# Shaping a nanobody against the immunity protein CdiI

The site considered here posed a problem of mixed chemistry. Its largely helical surface placed valine, leucine and glycine among serines, an asparagine and several acidic residues, so a binder had to cover nonpolar patches without stranding the polar groups beside them. The target was CdiI, a ribonuclease toxin immunity protein from Roseateles chitosanitabidus, and the binder was a 122-residue nanobody.

Target sequence: MQIFPNVDSRVDEDWIVKEFFNYISEEDFVGCLSSIVNRDGCVLDEEYCLFPDLSPDGDFVGVKVGTFGNERIYSEAEFLVFLRAACGRYSEKHPEATVVISGLLSSMPWDASPGGLRSSCEF

Starting nanobody: QVQLQESGGGLVQPGGSLTLSCAASGYEDKPLLMGWFRQAPGKENEGVAAIVTTKNVATYADSVKGRFTISRDNAKDTVYLRMNSLKPEDTAIYYCASLAKGEDSRFYKIYWGQGTQVTVSS

Folding the sequences together gives this model.
Amino acid sequence: MQIFPNVDSRVDEDWIVKEFFNYISEEDFVGCLSSIVNRDGCVLDEEYCLFPDLSPDGDFVGVKVGTFGNERIYSEAEFLVFLRAACGRYSEKHPEATVVISGLLSSMPWDASPGGLRSSCEF
Amino acid sequence: QVQLQESGGGLVQPGGSLTLSCAASGYEDKPLLMGWFRQAPGKENEGVAAIVTTKNVATYADSVKGRFTISRDNAKDTVYLRMNSLKPEDTAIYYCASLAKGEDSRFYKIYWGQGTQVTVSS
Repeated sequence: MQIFPNVDSRVDEDWIVKEFFNYISEEDFVGCLSSIVNRDGCVLDEEYCLFPDLSPDGDFVGVKVGTFGNERIYSEAEFLVFLRAACGRYSEKHPEATVVISGLLSSMPWDASPGGLRSSCEF
Repeated sequence: QVQLQESGGGLVQPGGSLTLSCAASGYEDKPLLMGWFRQAPGKENEGVAAIVTTKNVATYADSVKGRFTISRDNAKDTVYLRMNSLKPEDTAIYYCASLAKGEDSRFYKIYWGQGTQVTVSS
């Protein structure tokens, strides 16, 4: 059961980050979340979440997210909104993980970013 | 190899107290988080408490808030769960968990102990 249901790549401009979180929720959410929170990035099969120092190009700002050959760069503020939403939805489906996920989120060094989810565009 | 060993379980009457301990060893880097999970017969695994090692921040399941306290001994790589006001519903196998990178691993994984039984019975 996907944590972001009904993702349609034709109309949802945020489909890449939603599919990334859907994928890791099936494979290894807590492990990947830990690496993301620590800014190590996460690579699983065709899915990835990279920070500038781990990308071959290395000269982007924000968070680079990829799924099945499709890629988008999100601002940290945008990415954090999706990260928090993914954690909330995952915790609803996996209540046993709530304590660990809450702990990881409280530990994030970059948690204080301003802004909101898609403050510049809505669907 | 990351190894976790629980101790301190046992039989206790309702309203009683127990303290569990978990000794951890074998990780390349200090664990990011340590915690306790429990599984009662016929029930799914439940996260009970966790402590973030870098900030000493503790989180708890709603069912144990105010009764259980997680703490950590920095010098001994040991985490504790002090359980007060125990109820029959707390009866379970309690597992220590560590979110850490193993030797030669670049990725965090959850490592589990073998578990220790806590039985709360009148």

Residues are numbered sequentially along each chain, not by an antibody convention. All structures and effects came from comparing computed models, and none was measured. Each candidate carried two changes to the nanobody and was judged against the working design, the best obtained up to that point.

## 1. K55F and T59G

The predicted effect of K55F with T59G was strongly unfavorable for binding. In the binder's CDR2, K55 and T59 had donated hydrogen bonds to the backbone of target S107 and V99, respectively. Neither new side chain could do so, which may explain why no reliable complex emerged. The starting design was retained.

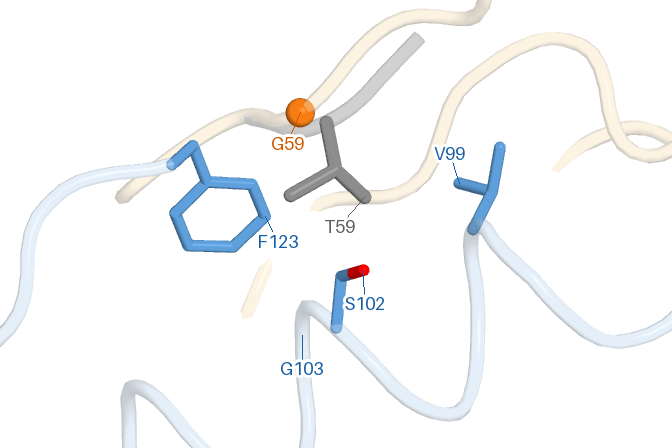
T59G near target V99, S102 and G103, with the old side chain gray, the new one orange and target residues blue. In every panel, a dashed line is a polar contact in that particular model; the text counts only contacts that most of the models share.

## 2. F107Y and Y108G

Within CDR3, F107Y and Y108G left predicted affinity about the same. Glycine gave up the contacts of binder Y108 with target S34, S35 and N38. However, the new Y107 lay against target C42, V43 and L44, and both it and binder R106 hydrogen-bonded to the V43 backbone. Gain plausibly offset loss, and neither change was kept.

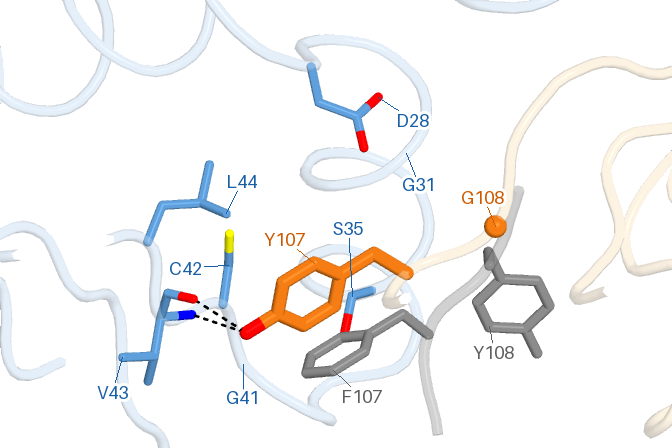
F107Y and Y108G with target G31, S35, C42, V43 and L44.

## 3. K55N and V57N

When K55N and V57N were made, the binder was predicted to bind better. Position 55 lost its hold on target S107, but each asparagine formed a hydrogen bond to the backbone of target S106, a residue that binder V57 had only grazed. Short amides appeared well suited to this exposed stretch of main chain. The pair entered the working design.

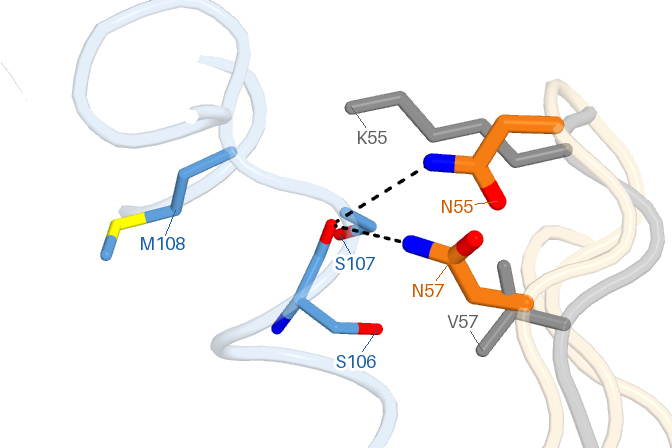
K55N and V57N beside target S106, S107 and M108.

## 4. N55F and T59N

Bearing N55F and T59N, the binder was expected to bind far less strongly, and it could not be placed with confidence. Phenylalanine could not reproduce the bond from binder N55 to target S106, while asparagine may have fitted poorly where binder T59 met target V99 and S102. Both changes were discarded.

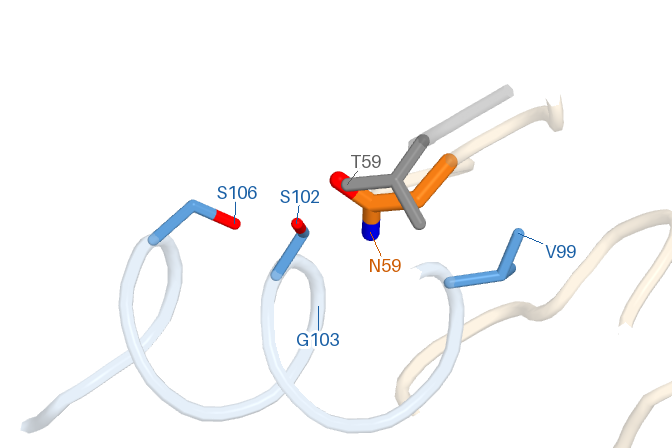
T59N with target V99, S102, G103 and S106.

## 5. L32Q and L99R

L32Q with L99R was computed to be highly unfavorable, yielding no dependable pose. Binder L32 in CDR1 had rested on target S34 and L104, and binder L99 in CDR3 on target V30 and L104. Burying an amide and a charge on this mostly nonpolar patch would probably be costly. The leucines stayed.

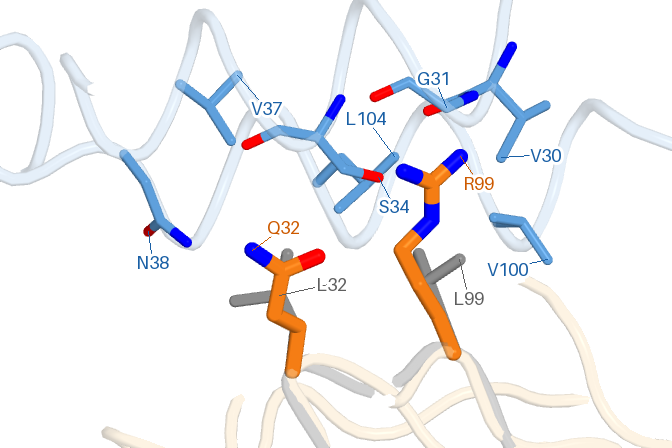
L32Q and L99R, overlaid on the earlier pose, near target V30, S34 and L104.

## 6. V52A and K101R

The V52A and K101R changes increased predicted affinity. In CDR2, alanine kept the contact with target S107 but no longer reached G103; in CDR3, arginine preserved the salt bridge to target D40. Binder T59 also traded its hydrogen bond with target V99 for packing. The smaller residue may have let the loop settle, though arginine could also have contributed. Both were carried forward.

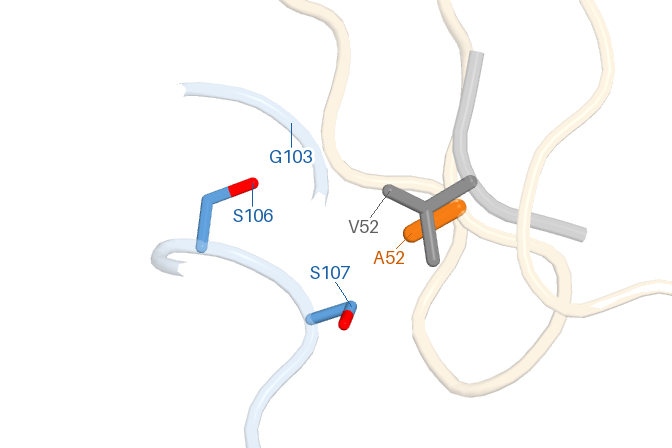
V52A beside target G103, S106 and S107.

## 7. L33F and Y108F

With L33F and Y108F, modelled binding was much worse, and no credible arrangement was found. Binder L33 in CDR1 had fitted against target V100, G103 and L104, where a rigid ring might be too bulky. Y108F also removed the hydroxyl available for bonding to target N38. The working design stood.

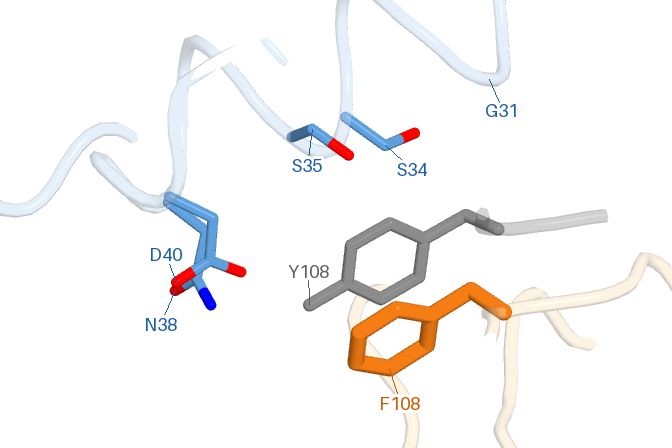
Y108F, superimposed on the earlier pose, near target S34, S35 and N38.

## 8. D29S and L99I

Carrying D29S and L99I, the binder was predicted to bind with essentially unchanged strength. Binder position 29 made no lasting contact in either form. Isoleucine at 99 lost target V30 but still met L104, suggesting some latitude in shape among aliphatic residues. The pair was not adopted.

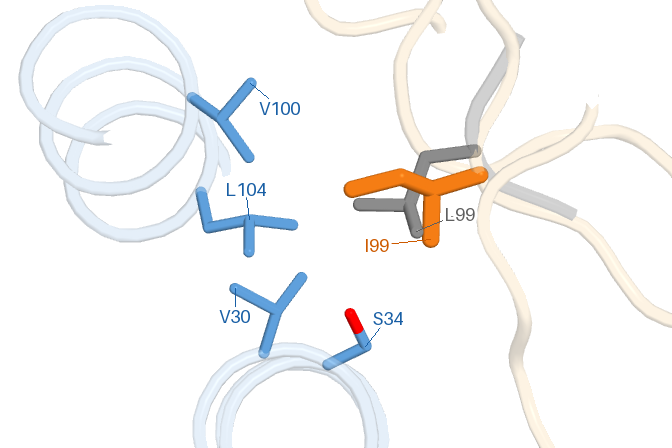
L99I among target V30, S34, V100 and L104.

## 9. L33F and R106L

The computed effect of L33F with R106L was severely unfavorable, again without a trustworthy pose. Binder R106 had no persistent target contact to lose. Suspicion therefore fell on phenylalanine crowding target V100, G103 and L104, as it might have in candidate 7, although L33F was never tested alone. The candidate was set aside.

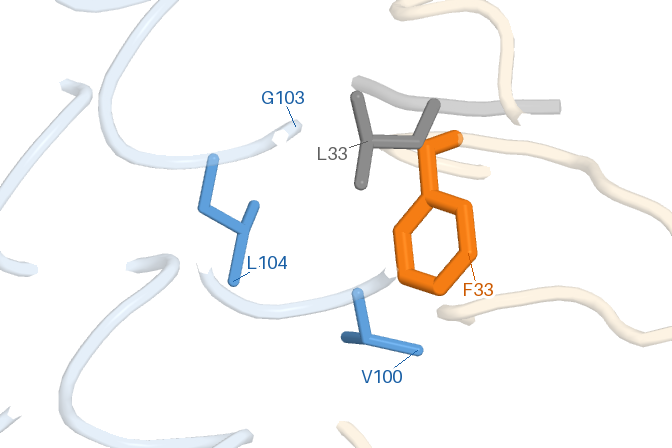
L33F against target V100, G103 and L104.

## 10. R106G and F107K

R106G and F107K did not appreciably alter predicted affinity. Neither original CDR3 residue had engaged the target steadily, and the new lysine merely brushed target L44. This part of the loop seemed to contribute little in the working design, which remained as it was.

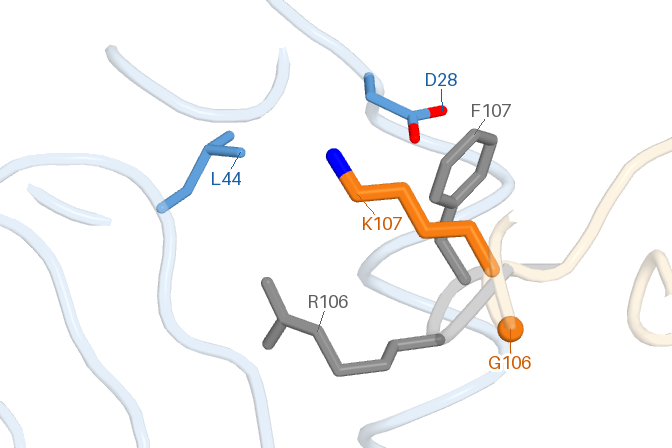
R106G and F107K near target D28 and L44.

## 11. A52V and F107I

Once A52V and F107I were introduced, the binder was expected to bind worse. Valine regained target G103; binder A50 and T59 recovered, respectively, packing and a hydrogen bond with target V99. However, T59 lost its packing there, and binder L33 lost target L104. Since position 107 stayed clear of the target, valine at 52 was the likelier cause, perhaps by disturbing the nonpolar fit. Alanine and phenylalanine were retained.

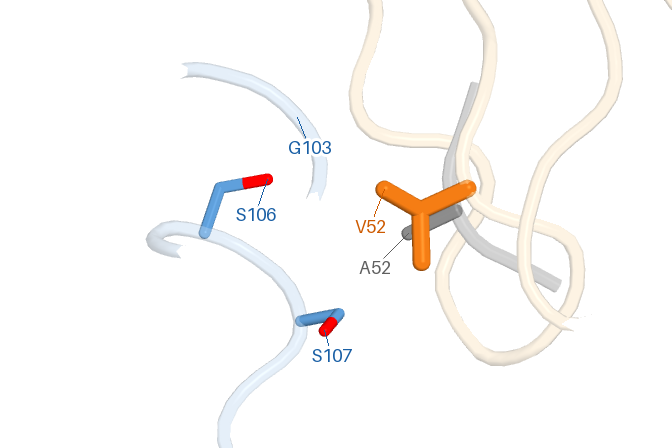
A52V with target G103, S106 and S107.

## 12. N57P and Y108L

The binder bearing N57P and Y108L was predicted to bind far more weakly and had no well-defined pose. Proline could not donate the hydrogen bond that binder N57 gave to target S106, and leucine could not replace that from binder Y108 to target N38. Either loss might have mattered, and both changes were dropped.

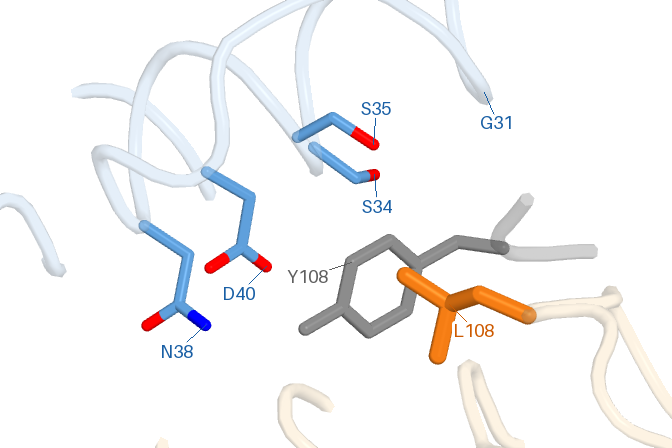
Y108L, placed on the earlier pose, beside target S34, S35 and N38.

## 13. L32A and T54S

L32A with T54S had an unfavorable predicted effect. Binder L32 had spanned target S34, N38 and L104, whereas alanine scarcely reached L104. Serine kept a hydroxyl at 54 but lost the hydrogen bond to the target S107 backbone, possibly because threonine's methyl group had helped orient it. Neither was kept.

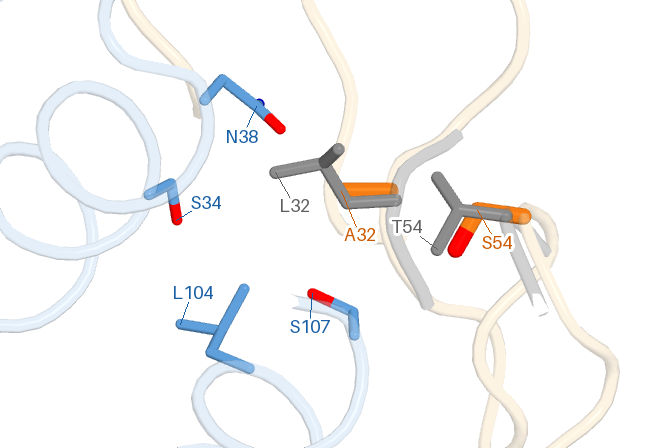
L32A and T54S with target S34, N38, L104 and S107.

## 14. N55H and N57K

Within CDR2, N55H and N57K sharply decreased computed affinity. Histidine made only glancing contact with target S106 and S107, and lysine lay against S106, but the hydrogen bonds to its backbone were gone. Since both replacements can donate such bonds, reach and geometry probably mattered beyond polarity. The asparagines remained.

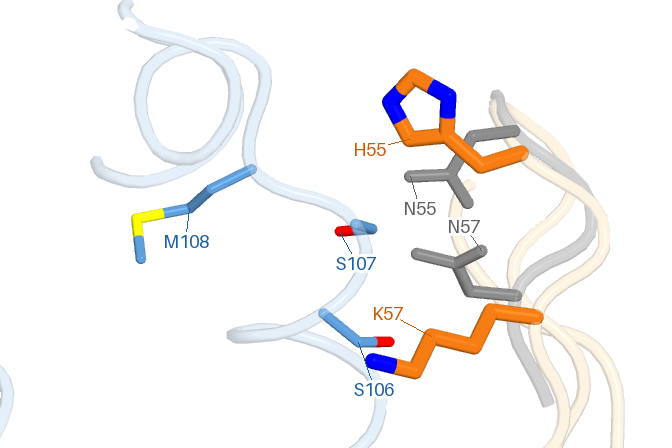
N55H and N57K near target S106, S107 and M108.

## 15. N55R and Y108E

When N55R and Y108E were combined, predicted binding was far worse, and no convincing complex formed. Arginine may have fitted poorly where binder N55 bonded to target S106. Glutamate removed the ring lying on target S34 and S35 and could have brought negative charge near target D40. The working design was unchanged.

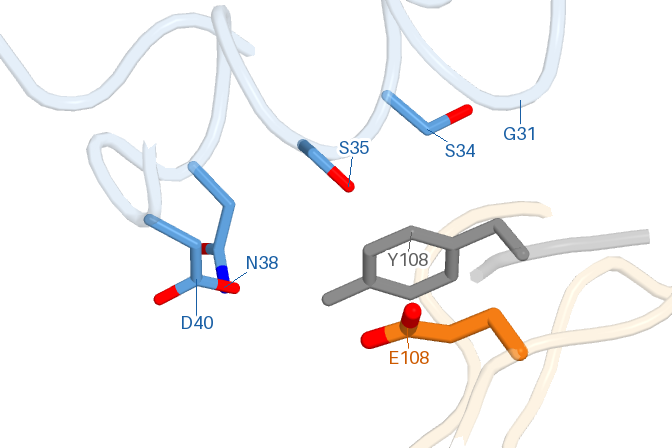
Y108E, overlaid on the earlier pose, with target S34, S35, N38 and D40.

## 16. L33T and A50V

With L33T and A50V, the binder was modelled as binding much less strongly, and in a different pose. Binder L33 had covered target V100, G103 and L104, and binder A50 had just touched target V99; both new residues instead met target L54. A shorter, more polar residue at 33 may have failed to anchor the original site. The candidate was not pursued.

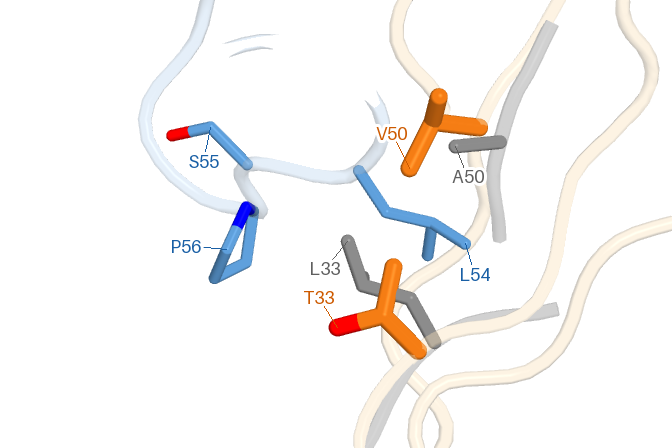
L33T and A50V near target L54, S55 and P56, with the old binder laid onto this candidate's pose.

## 17. L33N and T59L

The predicted effect of L33N with T59L was heavily unfavorable, leaving the pose unresolved. Asparagine put an amide where binder L33 had met the nonpolar target V100 and L104, while leucine added bulk where binder T59 adjoined target V99 and S102. Their contributions could not be separated, and neither was adopted.

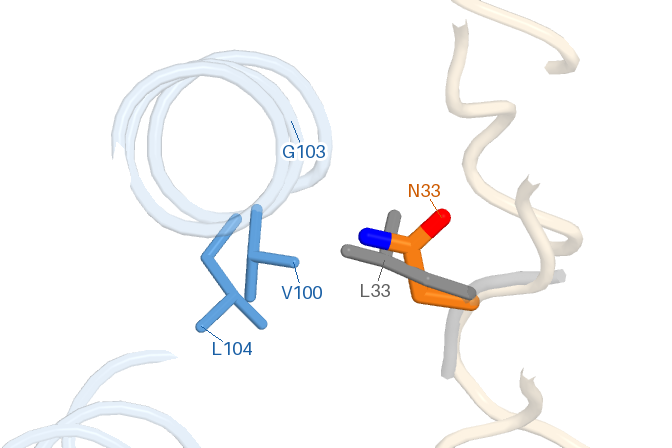
L33N, superimposed on the earlier pose, beside target V100, G103 and L104.

## 18. N57V and Y108H

N57V and Y108H greatly reduced predicted affinity. Valine lost the hydrogen bond to the target S106 backbone, and histidine kept target S34 but lost S35 and the bond to N38. Weakening separate polar anchors at once plausibly explained the decline, and the working design was retained.

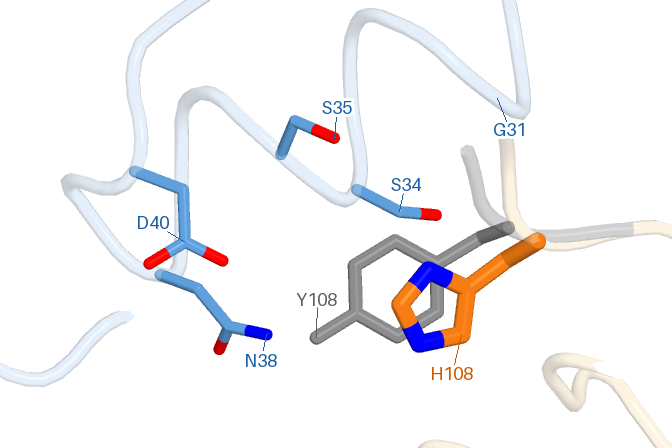
Y108H with target G31, S34, S35, N38 and D40.

## The resulting design and the demands of the site

The best design was candidate 6, carrying V52A, K55N, V57N and K101R. It was predicted to bind far better than the starting nanobody, although its modelled interface was only moderately confident.

Final nanobody: QVQLQESGGGLVQPGGSLTLSCAASGYEDKPLLMGWFRQAPGKENEGVAAIATTNNNATYADSVKGRFTISRDNAKDTVYLRMNSLKPEDTAIYYCASLARGEDSRFYKIYWGQGTQVTVSS

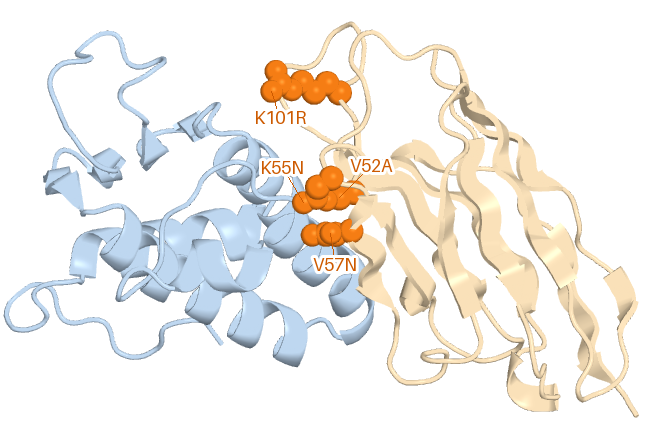
The final complex, with the target pale blue, the binder pale orange and side chains differing from the start as orange spheres.

The predictions favored an aliphatic center over target V30, V100, G103 and L104, supplied by binder L32, L33 and L99, with framework F37 also on V100. Isoleucine was tolerated at 99, whereas every candidate replacing L33 fared far worse. In CDR2 they favored compact residues: A52 against target S107, T54 bonding to its backbone, N55 and N57 bonding to the backbone of target S106, and T59 against target V99 and S102.

In CDR3, the favored design paired R101 with target D40 and set Y108 on target S34, S35 and N38; that tyrosine was lost without penalty only when Y107 made new contacts. Binder positions 29, 106 and 107 otherwise appeared permissive, and the proximity of binder E44 to the like-charged target E96 went untested. Because changes came in pairs, these assignments remained inferences. On that basis, the predictions argued against polar or undersized residues in the nonpolar center, an aromatic ring at 33, bulky replacements for the CDR2 asparagines, and giving up Y108 without compensation.